Side-chain replacements in a nanobody against a BspA family protein

The target was a BspA family leucine-rich repeat surface protein from an uncultured Fibrobacter species.

Target sequence: MNFIDVSKITDMSDLFSDEDLSQFAGDISQWDVSRVADMSRMFENSQFNGDISKWNVSKVTNMWGMFSGSQFTGDLNKWKVSDGTDMEDAFMDSALEKMGKIPKWYKPKEDFFGGEYVPDYTKNMLI

Starting nanobody, numbered sequentially rather than by an antibody scheme: QVQLQESGGGLVQAGGSLRLSCAAAGRTSGIRETGWFRQAPGKEREFVGTMKTMGGRTYYADSVKGRFIISRDNAKNTVYLQMNSLKPEDTAVYYCAADVAIPGTADTEYYWGQGTQVTVSS

A model of the two together, with the target as the first chain:
């Protein structure tokens, strides 16, 4: 799949999470993802385990659920992920989580309705 | 945009059960978490419980743990609150809320339903 030019794509959300593409095993190591902003759910429940270690993800702002339920076991520690990137649940129930090999850069903001969460009254709250 | 509609409220005797529904419409693929809150007259709105979209993990306030169960039906985009062993102190307006991703950003928005009344008589 490296022959596909993706260099202008900004949204790859849920790309390989679809039932038809969740079994994808093609080589995408040479994809230019440097303009992608949204990778949320991209490999959710996916069997994909190809090499993406050299991807430039520096523009990604949304990784919510990116590898949730995924079989991916590759090493992502060299990825440069910004502190502002939403990475909540990125490795929930993933193979990396079960192996104890979640990347060192993984530092999600811990917001949870039931913990110490306080609703933001300035959002779309109706009374 | 996400729209939430609660249903299933009503009057029930102490010790009884009710099941509330929270039906979601609109951009439901962006919902990260669906929670239940309640507000009794003259009191602040309080957390009841929540379910994370990824993995379906649930978390409950201590006051309802073991009595209330959150479940979902993904085909109907609906989250349920099964309330068992109800007590008069469970009387409140119950709200569902969704924490929804804003496309192309790292930010989220909260959406709230209009609420459904639950009254537990002694």
């Amino acid at each position: 799949m490296n022959f596909i030019d993706v260099s202008k794509i900004t949204d790859m959300s849920d790309l390989f999470s679809d039932e038809d593409l969740s079994q994808f095993a093609g080589d995408i190591s040479q994809w230019d993802v440097s303009r992608v902003a949204d990778m949320s759910r991209m490999f959710e429940n996916s069997q994909f385990n190809g090499d993406i270690s050299k991807w430039n993800v520096s523009k990604v702002t949304n990784m919510w659920g990116m590898f949730s339920g995924s079989q991916f076991t590759g090493d992502l520690n060299k990825w440069k992920v910004s502190d502002g990137t939403d990475m909540e649940d990125a490795f929930m129930d993933s193979a990396l989580e079960k192996m104890g090999k979640i990347p060192k850069w993984y530092k999600p903001k811990e917001d949870f309705f039931g913990g110490e969460y306080v609703p933001d009254y300035t959002k779309n709250m109706l009374i | 945009q996400v729209q939430l509609q609660e249903s299933g409220g009503g009057l029930v005797q102490a010790g009884g059960s009710l099941r509330l529904s929270c039906a979601a419409a609109g951009r439901t693929s962006g919902i990260r978490e669906t929670g239940w809150f309640r507000q009794a007259p003259g009191k602040e709105r309080e957390f009841v419980g929540t379910m994370k979209t990824m993995g379906g993990r649930t978390y409950y306030a201590d006051s309802v743990k073991g009595r209330f169960i959150i479940s979902r039906d993904n085909a109907k985009n609906t989250v349920y609150l099964q309330m068992n062993s109800l007590k008069p102190e469970d009387t409140a307006v119950y709200y569902c809320a969704a924490d929804v991703a804003i496309p192309g950003t790292a930010d989220t928005e909260y959406y709230w339903g209009q609420g459904t009344q639950v009254t537990v008589s002694s």

All structures and binding outcomes here came from computational prediction, and none was measured.

In round 1, R32V in the nanobody's CDR1 gave a far looser predicted grip than the starting design, which served as the first reference. The arginine had rested against target W64 and formed salt bridges with target D86 and E88. Valine is short and uncharged, so it probably could not do the same work, and the variant could not be placed reliably on the target.

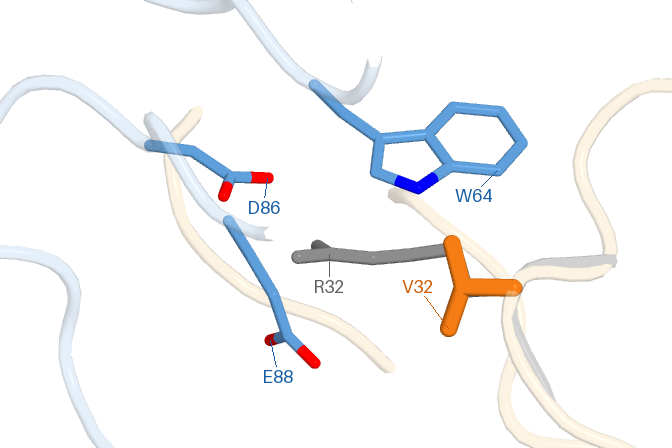
R32V beside target W64, D86 and E88, with the old side chain gray, the new one orange and target residues blue. These views use one predicted model apiece and draw its polar contacts as dashes; a bond that most other predictions lack is treated as absent in the text.

Round 2 tried R32N, which seemed to hurt predicted binding badly. Again no dependable binding arrangement emerged. Asparagine can form hydrogen bonds but lacks arginine's reach and charge, suggesting that polarity alone was not enough for this acidic patch. R32 stayed.

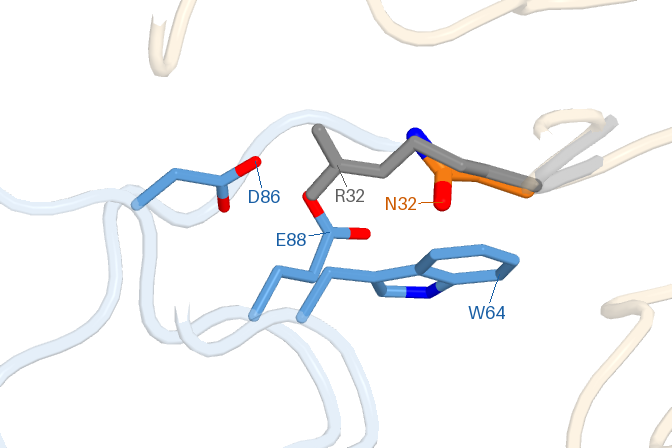
R32N with target W64, D86 and E88.

Round 3 brought G55R in CDR2, and modelled affinity rose far above that of the reference. Glycine had only grazed target M92 and D93. Arginine lay against both, formed a salt bridge with D93 and hydrogen-bonded to target N45, while binder T53 gained contact with target W64. A long, positive side chain apparently reached partners that glycine had left unused. This variant became the reference.

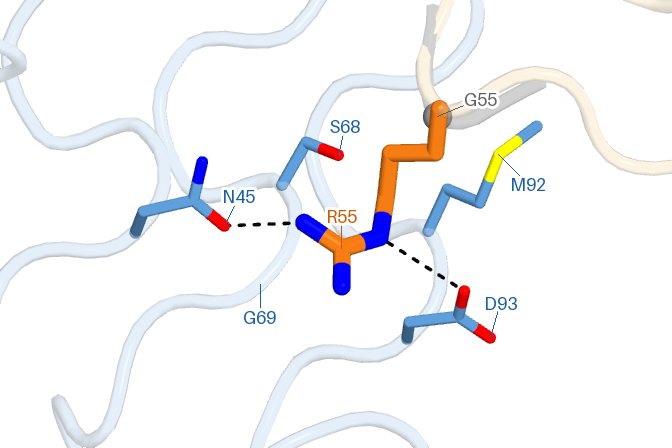
G55R with target N45, M92 and D93.

In round 4, the M54R variant's predicted grip was far looser than before. This CDR2 methionine had nestled among target E44, W64, G65, S68, D89 and M92. With arginine, the binder's placement became uncertain. Despite the nearby acids, the site probably suited a flexible nonpolar side chain better than a charged one that is costly to bury.

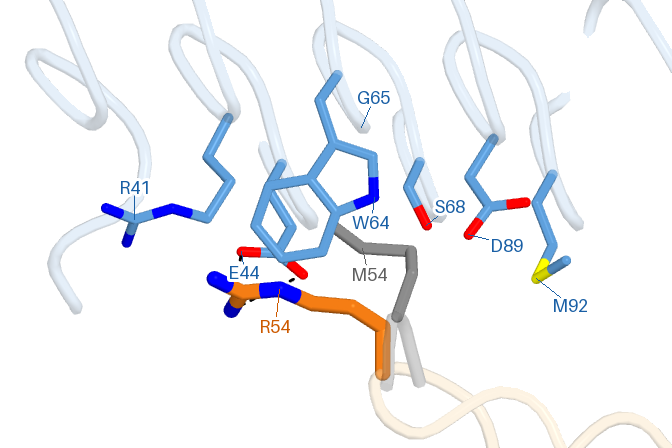
M54R among target R41, E44, W64, G65, S68, D89 and M92.

Round 5, Y59L in CDR2, appeared to do heavy damage to computed binding. Tyrosine had leaned on target G115, whereas leucine met target F112 in a shifted pose. Binder E33 and K52 gained hydrogen bonds to the target backbone, but K52 lost its salt bridge to target D89 and its contact with target M92. The rearrangement may have cost more than it returned.

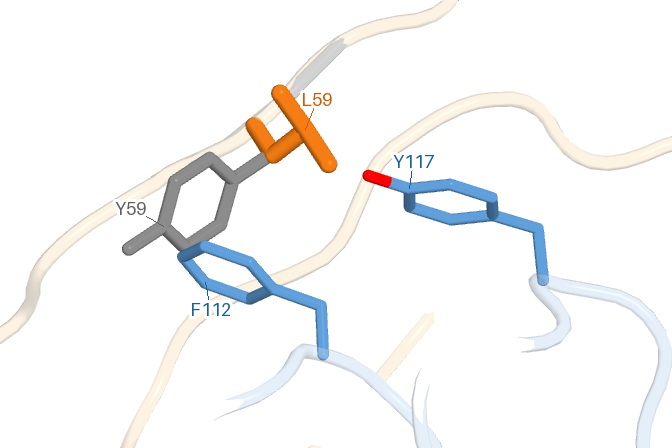
Y59L with target F112 and Y117.

With K52I in round 6, predicted affinity fell below that of the reference. The CDR2 lysine had paired with target E88 and D89 and lain against target M92, while isoleucine only brushed D89 and M92. Binder R32 also lost its bridge to target E88. A new contact between binder A106 and target G84 apparently could not make up for the missing charge pairs.

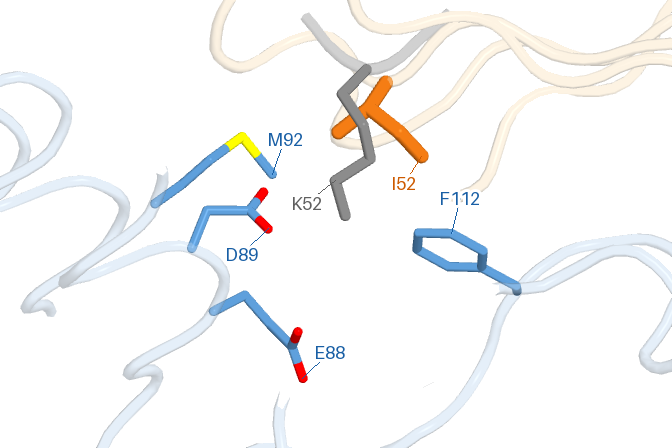
K52I with target E88, D89, M92 and F112.

In round 7, A98F in CDR3 left the modelled grip no tighter or looser. Alanine had made slight contact with target F113, and phenylalanine found no lasting partner on the target, so the larger ring seemed to add nothing. The replacement was not kept.

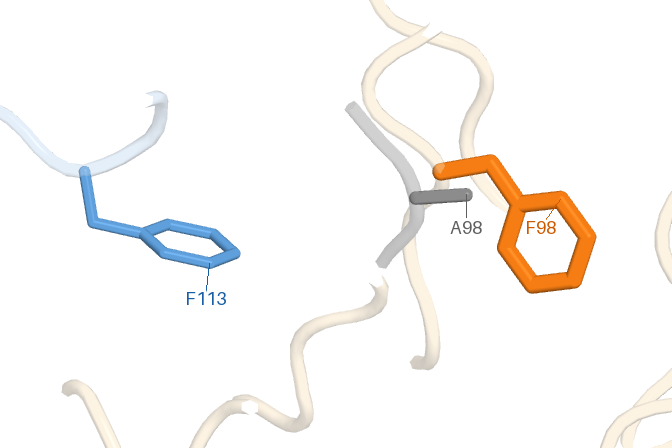
A98F with target F113.

Round 8 tested Y59N, which seemed not to matter for predicted binding. Tyrosine's contact with target G115 gave way to a light touch on target G114 and G115. The ring therefore looked dispensable, and leucine's earlier penalty more likely reflected the shifted pose than the loss of tyrosine. The reference retained Y59.

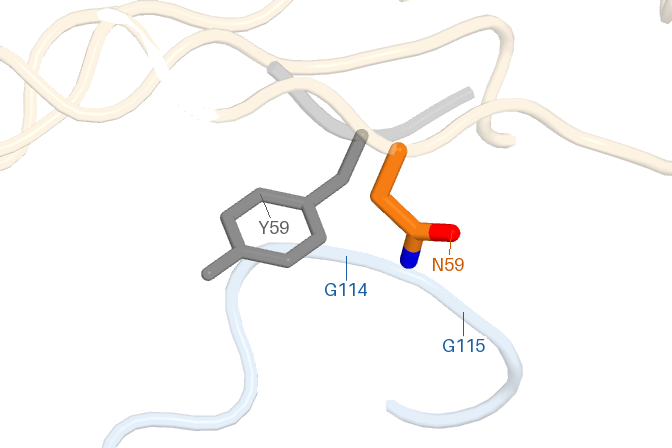
Y59N with target G114 and G115.

Round 9 turned to R32W, and expected affinity dropped far below that of the reference. Tryptophan offered bulk and a flat surface for target W64, but no charge to replace arginine's bridges to target D86 and E88, and no trustworthy pose resulted. Together with valine and asparagine, it pointed to a need for positive charge on a long side chain.

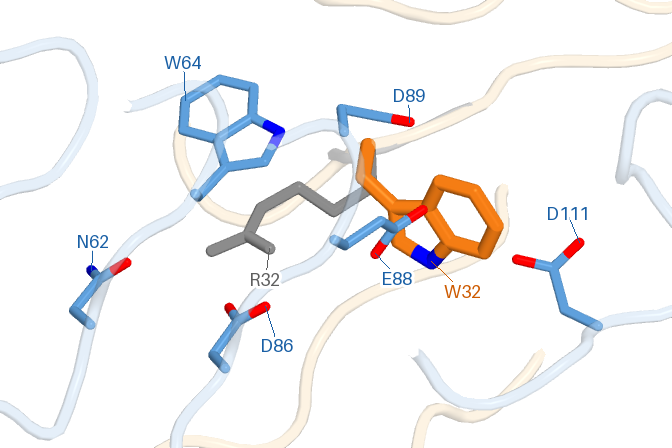
R32W with target N62, W64, D86, E88, D89 and D111.

In round 10, T53R in CDR2 loosened the predicted grip. Arginine preserved threonine's contact with target W64 and added a salt bridge to target E44, but came close to the positive target R41. The pose shifted, bringing binder E33 and T50 against target F112 while binder K52 lost its hold on target D89 and M92, as in round 5. Repulsion, displacement or both may have outweighed the new bridge.

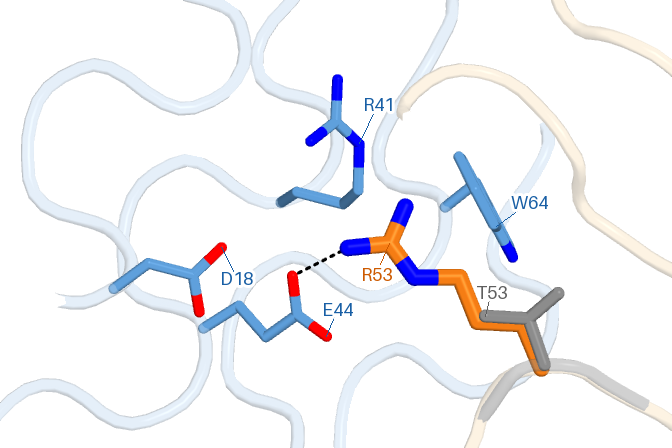
T53R with target D18, R41, E44 and W64.

Round 11, D107L in CDR3, made no apparent difference to computed binding and was set aside. Aspartate had formed a salt bridge with target K109, which leucine merely skimmed. That charge pair seemed to contribute little, as often happens when water competes for the same groups.

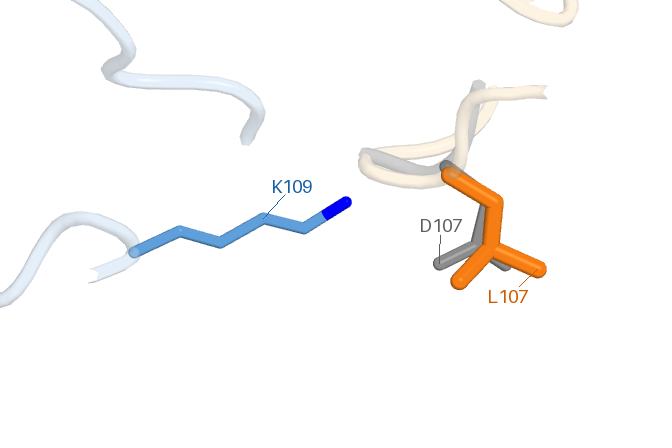
D107L with target K109.

Round 12 introduced T108I in CDR3, which lowered modelled affinity. Threonine had only faint contact with target E88, and isoleucine equally faint contact with target D86, so the local contacts explained little. The cost may have been indirect: the pose moved, binder R32 and D107 lost their bridges to target E88 and K109 respectively, and binder M54 parted from target M92.

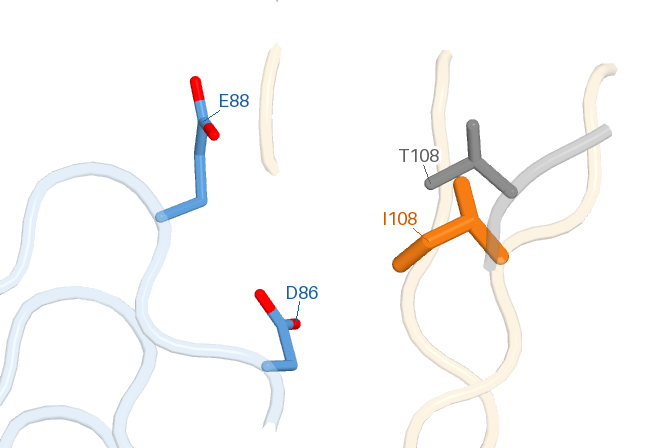
T108I with target D86 and E88.

In round 13, the A106H variant was predicted to hold the target more loosely. This CDR3 alanine had made a backbone-to-backbone hydrogen bond with target G84 and touched target K109. Histidine still bonded to the backbone of G84 and pressed against target D86, and binder T108 gained a hydrogen bond to K109. However, the same salt bridges disappeared as in round 12, hinting that the bulkier residue disturbed its neighbours.

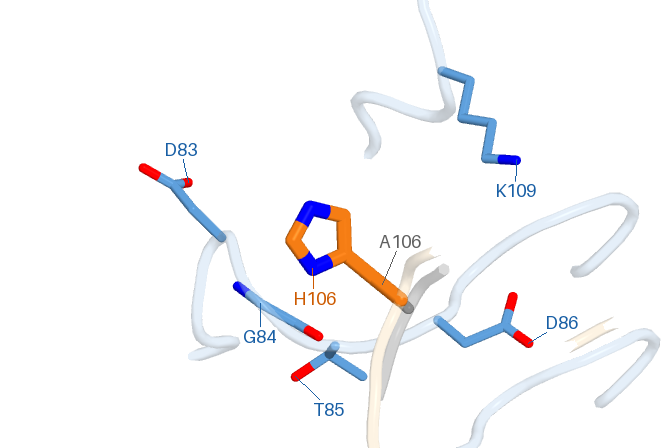
A106H with target D83, G84, T85, D86 and K109.

Round 14's D107Q seemed neither to help nor to hurt predicted binding. Glutamine gave up the bridge to target K109 and made no persistent contact, while binder T108 hydrogen-bonded to that lysine instead. As with leucine, the negative charge looked optional. D107 remained in the reference.

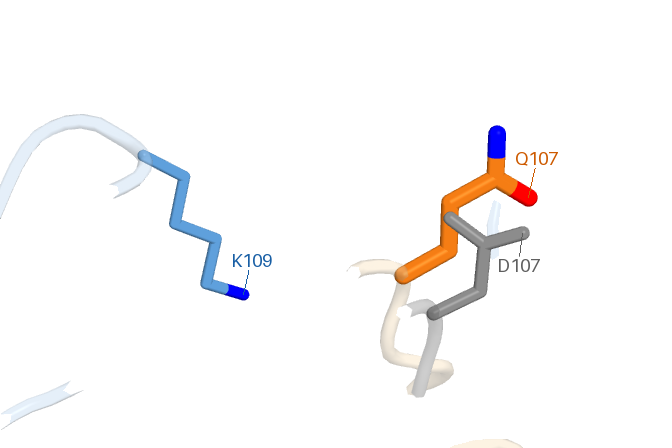
D107Q with target K109.

In round 15, Y110H in CDR3 raised computed affinity. Both the old and new rings sat against target F112. Elsewhere, binder A106 gained contact with target G84 and binder D107 lost its bridge to target K109. The smaller ring may have let the loop settle better, though the contacts gave no clear explanation. The new reference carried G55R and Y110H.

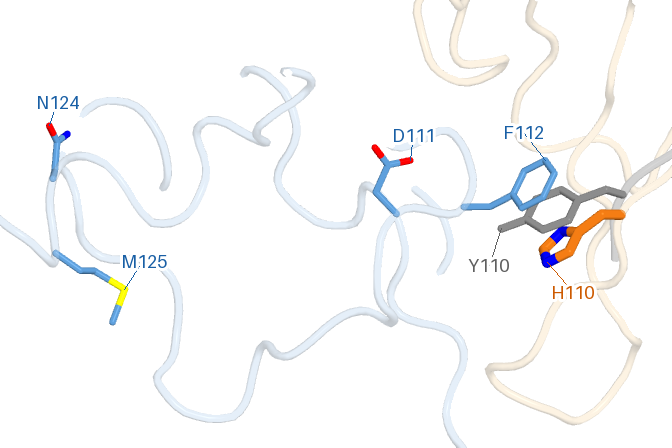
Y110H with target D111, F112, N124 and M125.

In round 16, E33Q in CDR1 left the predicted grip about as tight as before. Glutamate had touched target F113 while lying near the like charges of target E88 and D111. Glutamine kept the F113 contact, removed the repulsion and hydrogen-bonded to D111. Why this favorable-looking exchange brought no gain was unclear, and E33 stayed.

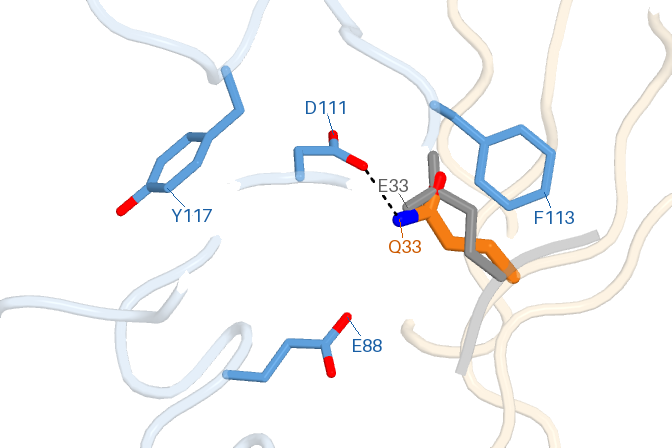
E33Q with target E88, D111, F113 and Y117.

Round 17 tried D99R in CDR3, which seemed to help modelled binding. Aspartate had contacted target F112 but sat close to the negative target E88. Arginine turned that repulsion into a salt bridge, hydrogen-bonded to the backbone of target D111, and stretched along target D111, F112 and F113. Binder E33 no longer crowded the target's acids and binder D107 regained its bridge, although binder H110 lost contact with F112. Better charge matching and added packing probably both contributed, and the replacement joined the reference.

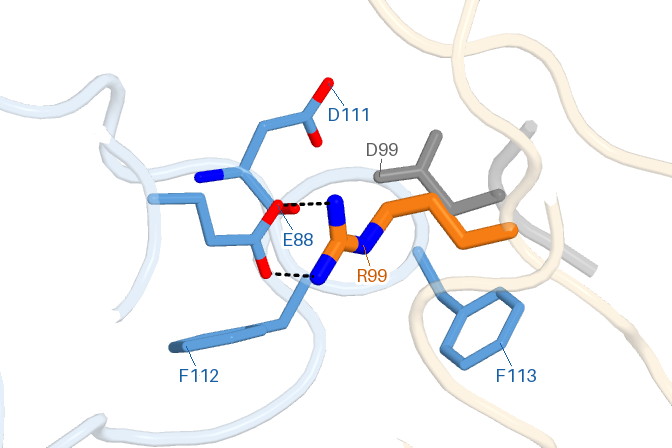
D99R with target E88, D111, F112 and F113.

With G35L in CDR1, round 18 neither raised nor lowered predicted affinity. Glycine had scarcely reached target F113, while leucine met target Y121 in a shifted pose. Binder R32 lost its bridge to target E88, and binder R99 lost its hydrogen bond to target D111 and its contact with F113. Gains and losses may have cancelled, and the reference was unchanged.

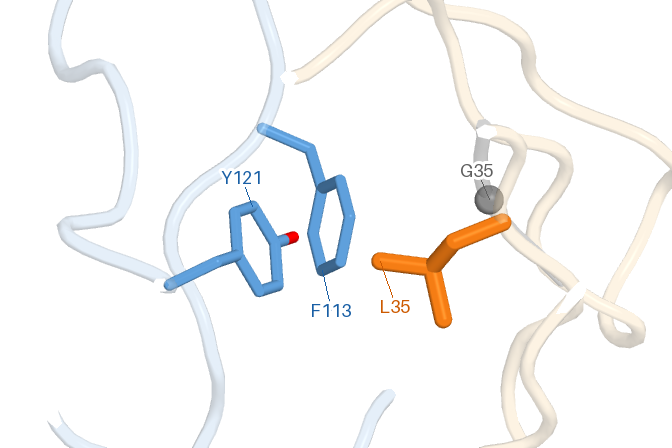
G35L with target F113 and Y121.

The best design overall came from round 17 and combined G55R, Y110H and D99R. Its interface was modelled with confidence, and it was predicted to bind far better than the starting nanobody.

Final sequence: QVQLQESGGGLVQAGGSLRLSCAAAGRTSGIRETGWFRQAPGKEREFVGTMKTMRGRTYYADSVKGRFIISRDNAKNTVYLQMNSLKPEDTAVYYCAARVAIPGTADTEHYWGQGTQVTVSS

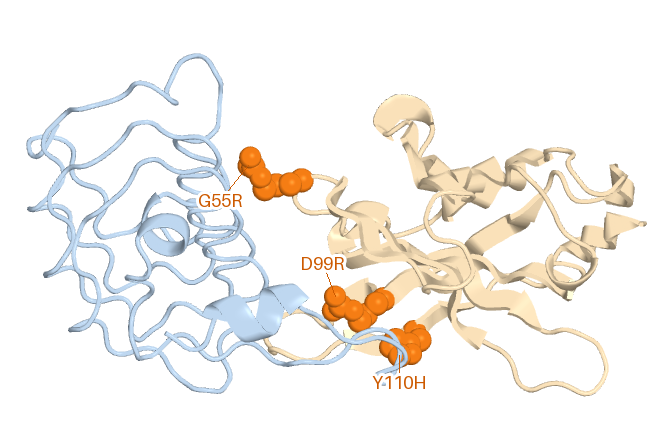
The final complex, with the target pale blue, the binder pale orange and side chains that differ from the start as orange spheres.

The predictions favored a binder that met this target's acidic loops with long, positive side chains: R32 for target D86 and E88, K52 for target E88 and D89, R55 for target D93, and R99 for target E88. They also favored nonpolar M54 against target W64 and M92. Around target F112 and F113, histidine was preferred to tyrosine at binder position 110, while binder F37 and T50 supplied contacts that were never varied. Binder positions 33, 35, 98 and 107 tolerated the replacements tried without benefiting.

The predictions argued against removing the charge at binder position 32 or 52, and also against adding it indiscriminately, since arginine fared poorly in the methionine's site at 54 and beside target R41 at 53. They preferred the smaller residues at binder positions 106 and 108 and disfavored leucine at 59. New contacts tended to pay off in these models when they left the existing salt bridges of binder R32 and K52 intact.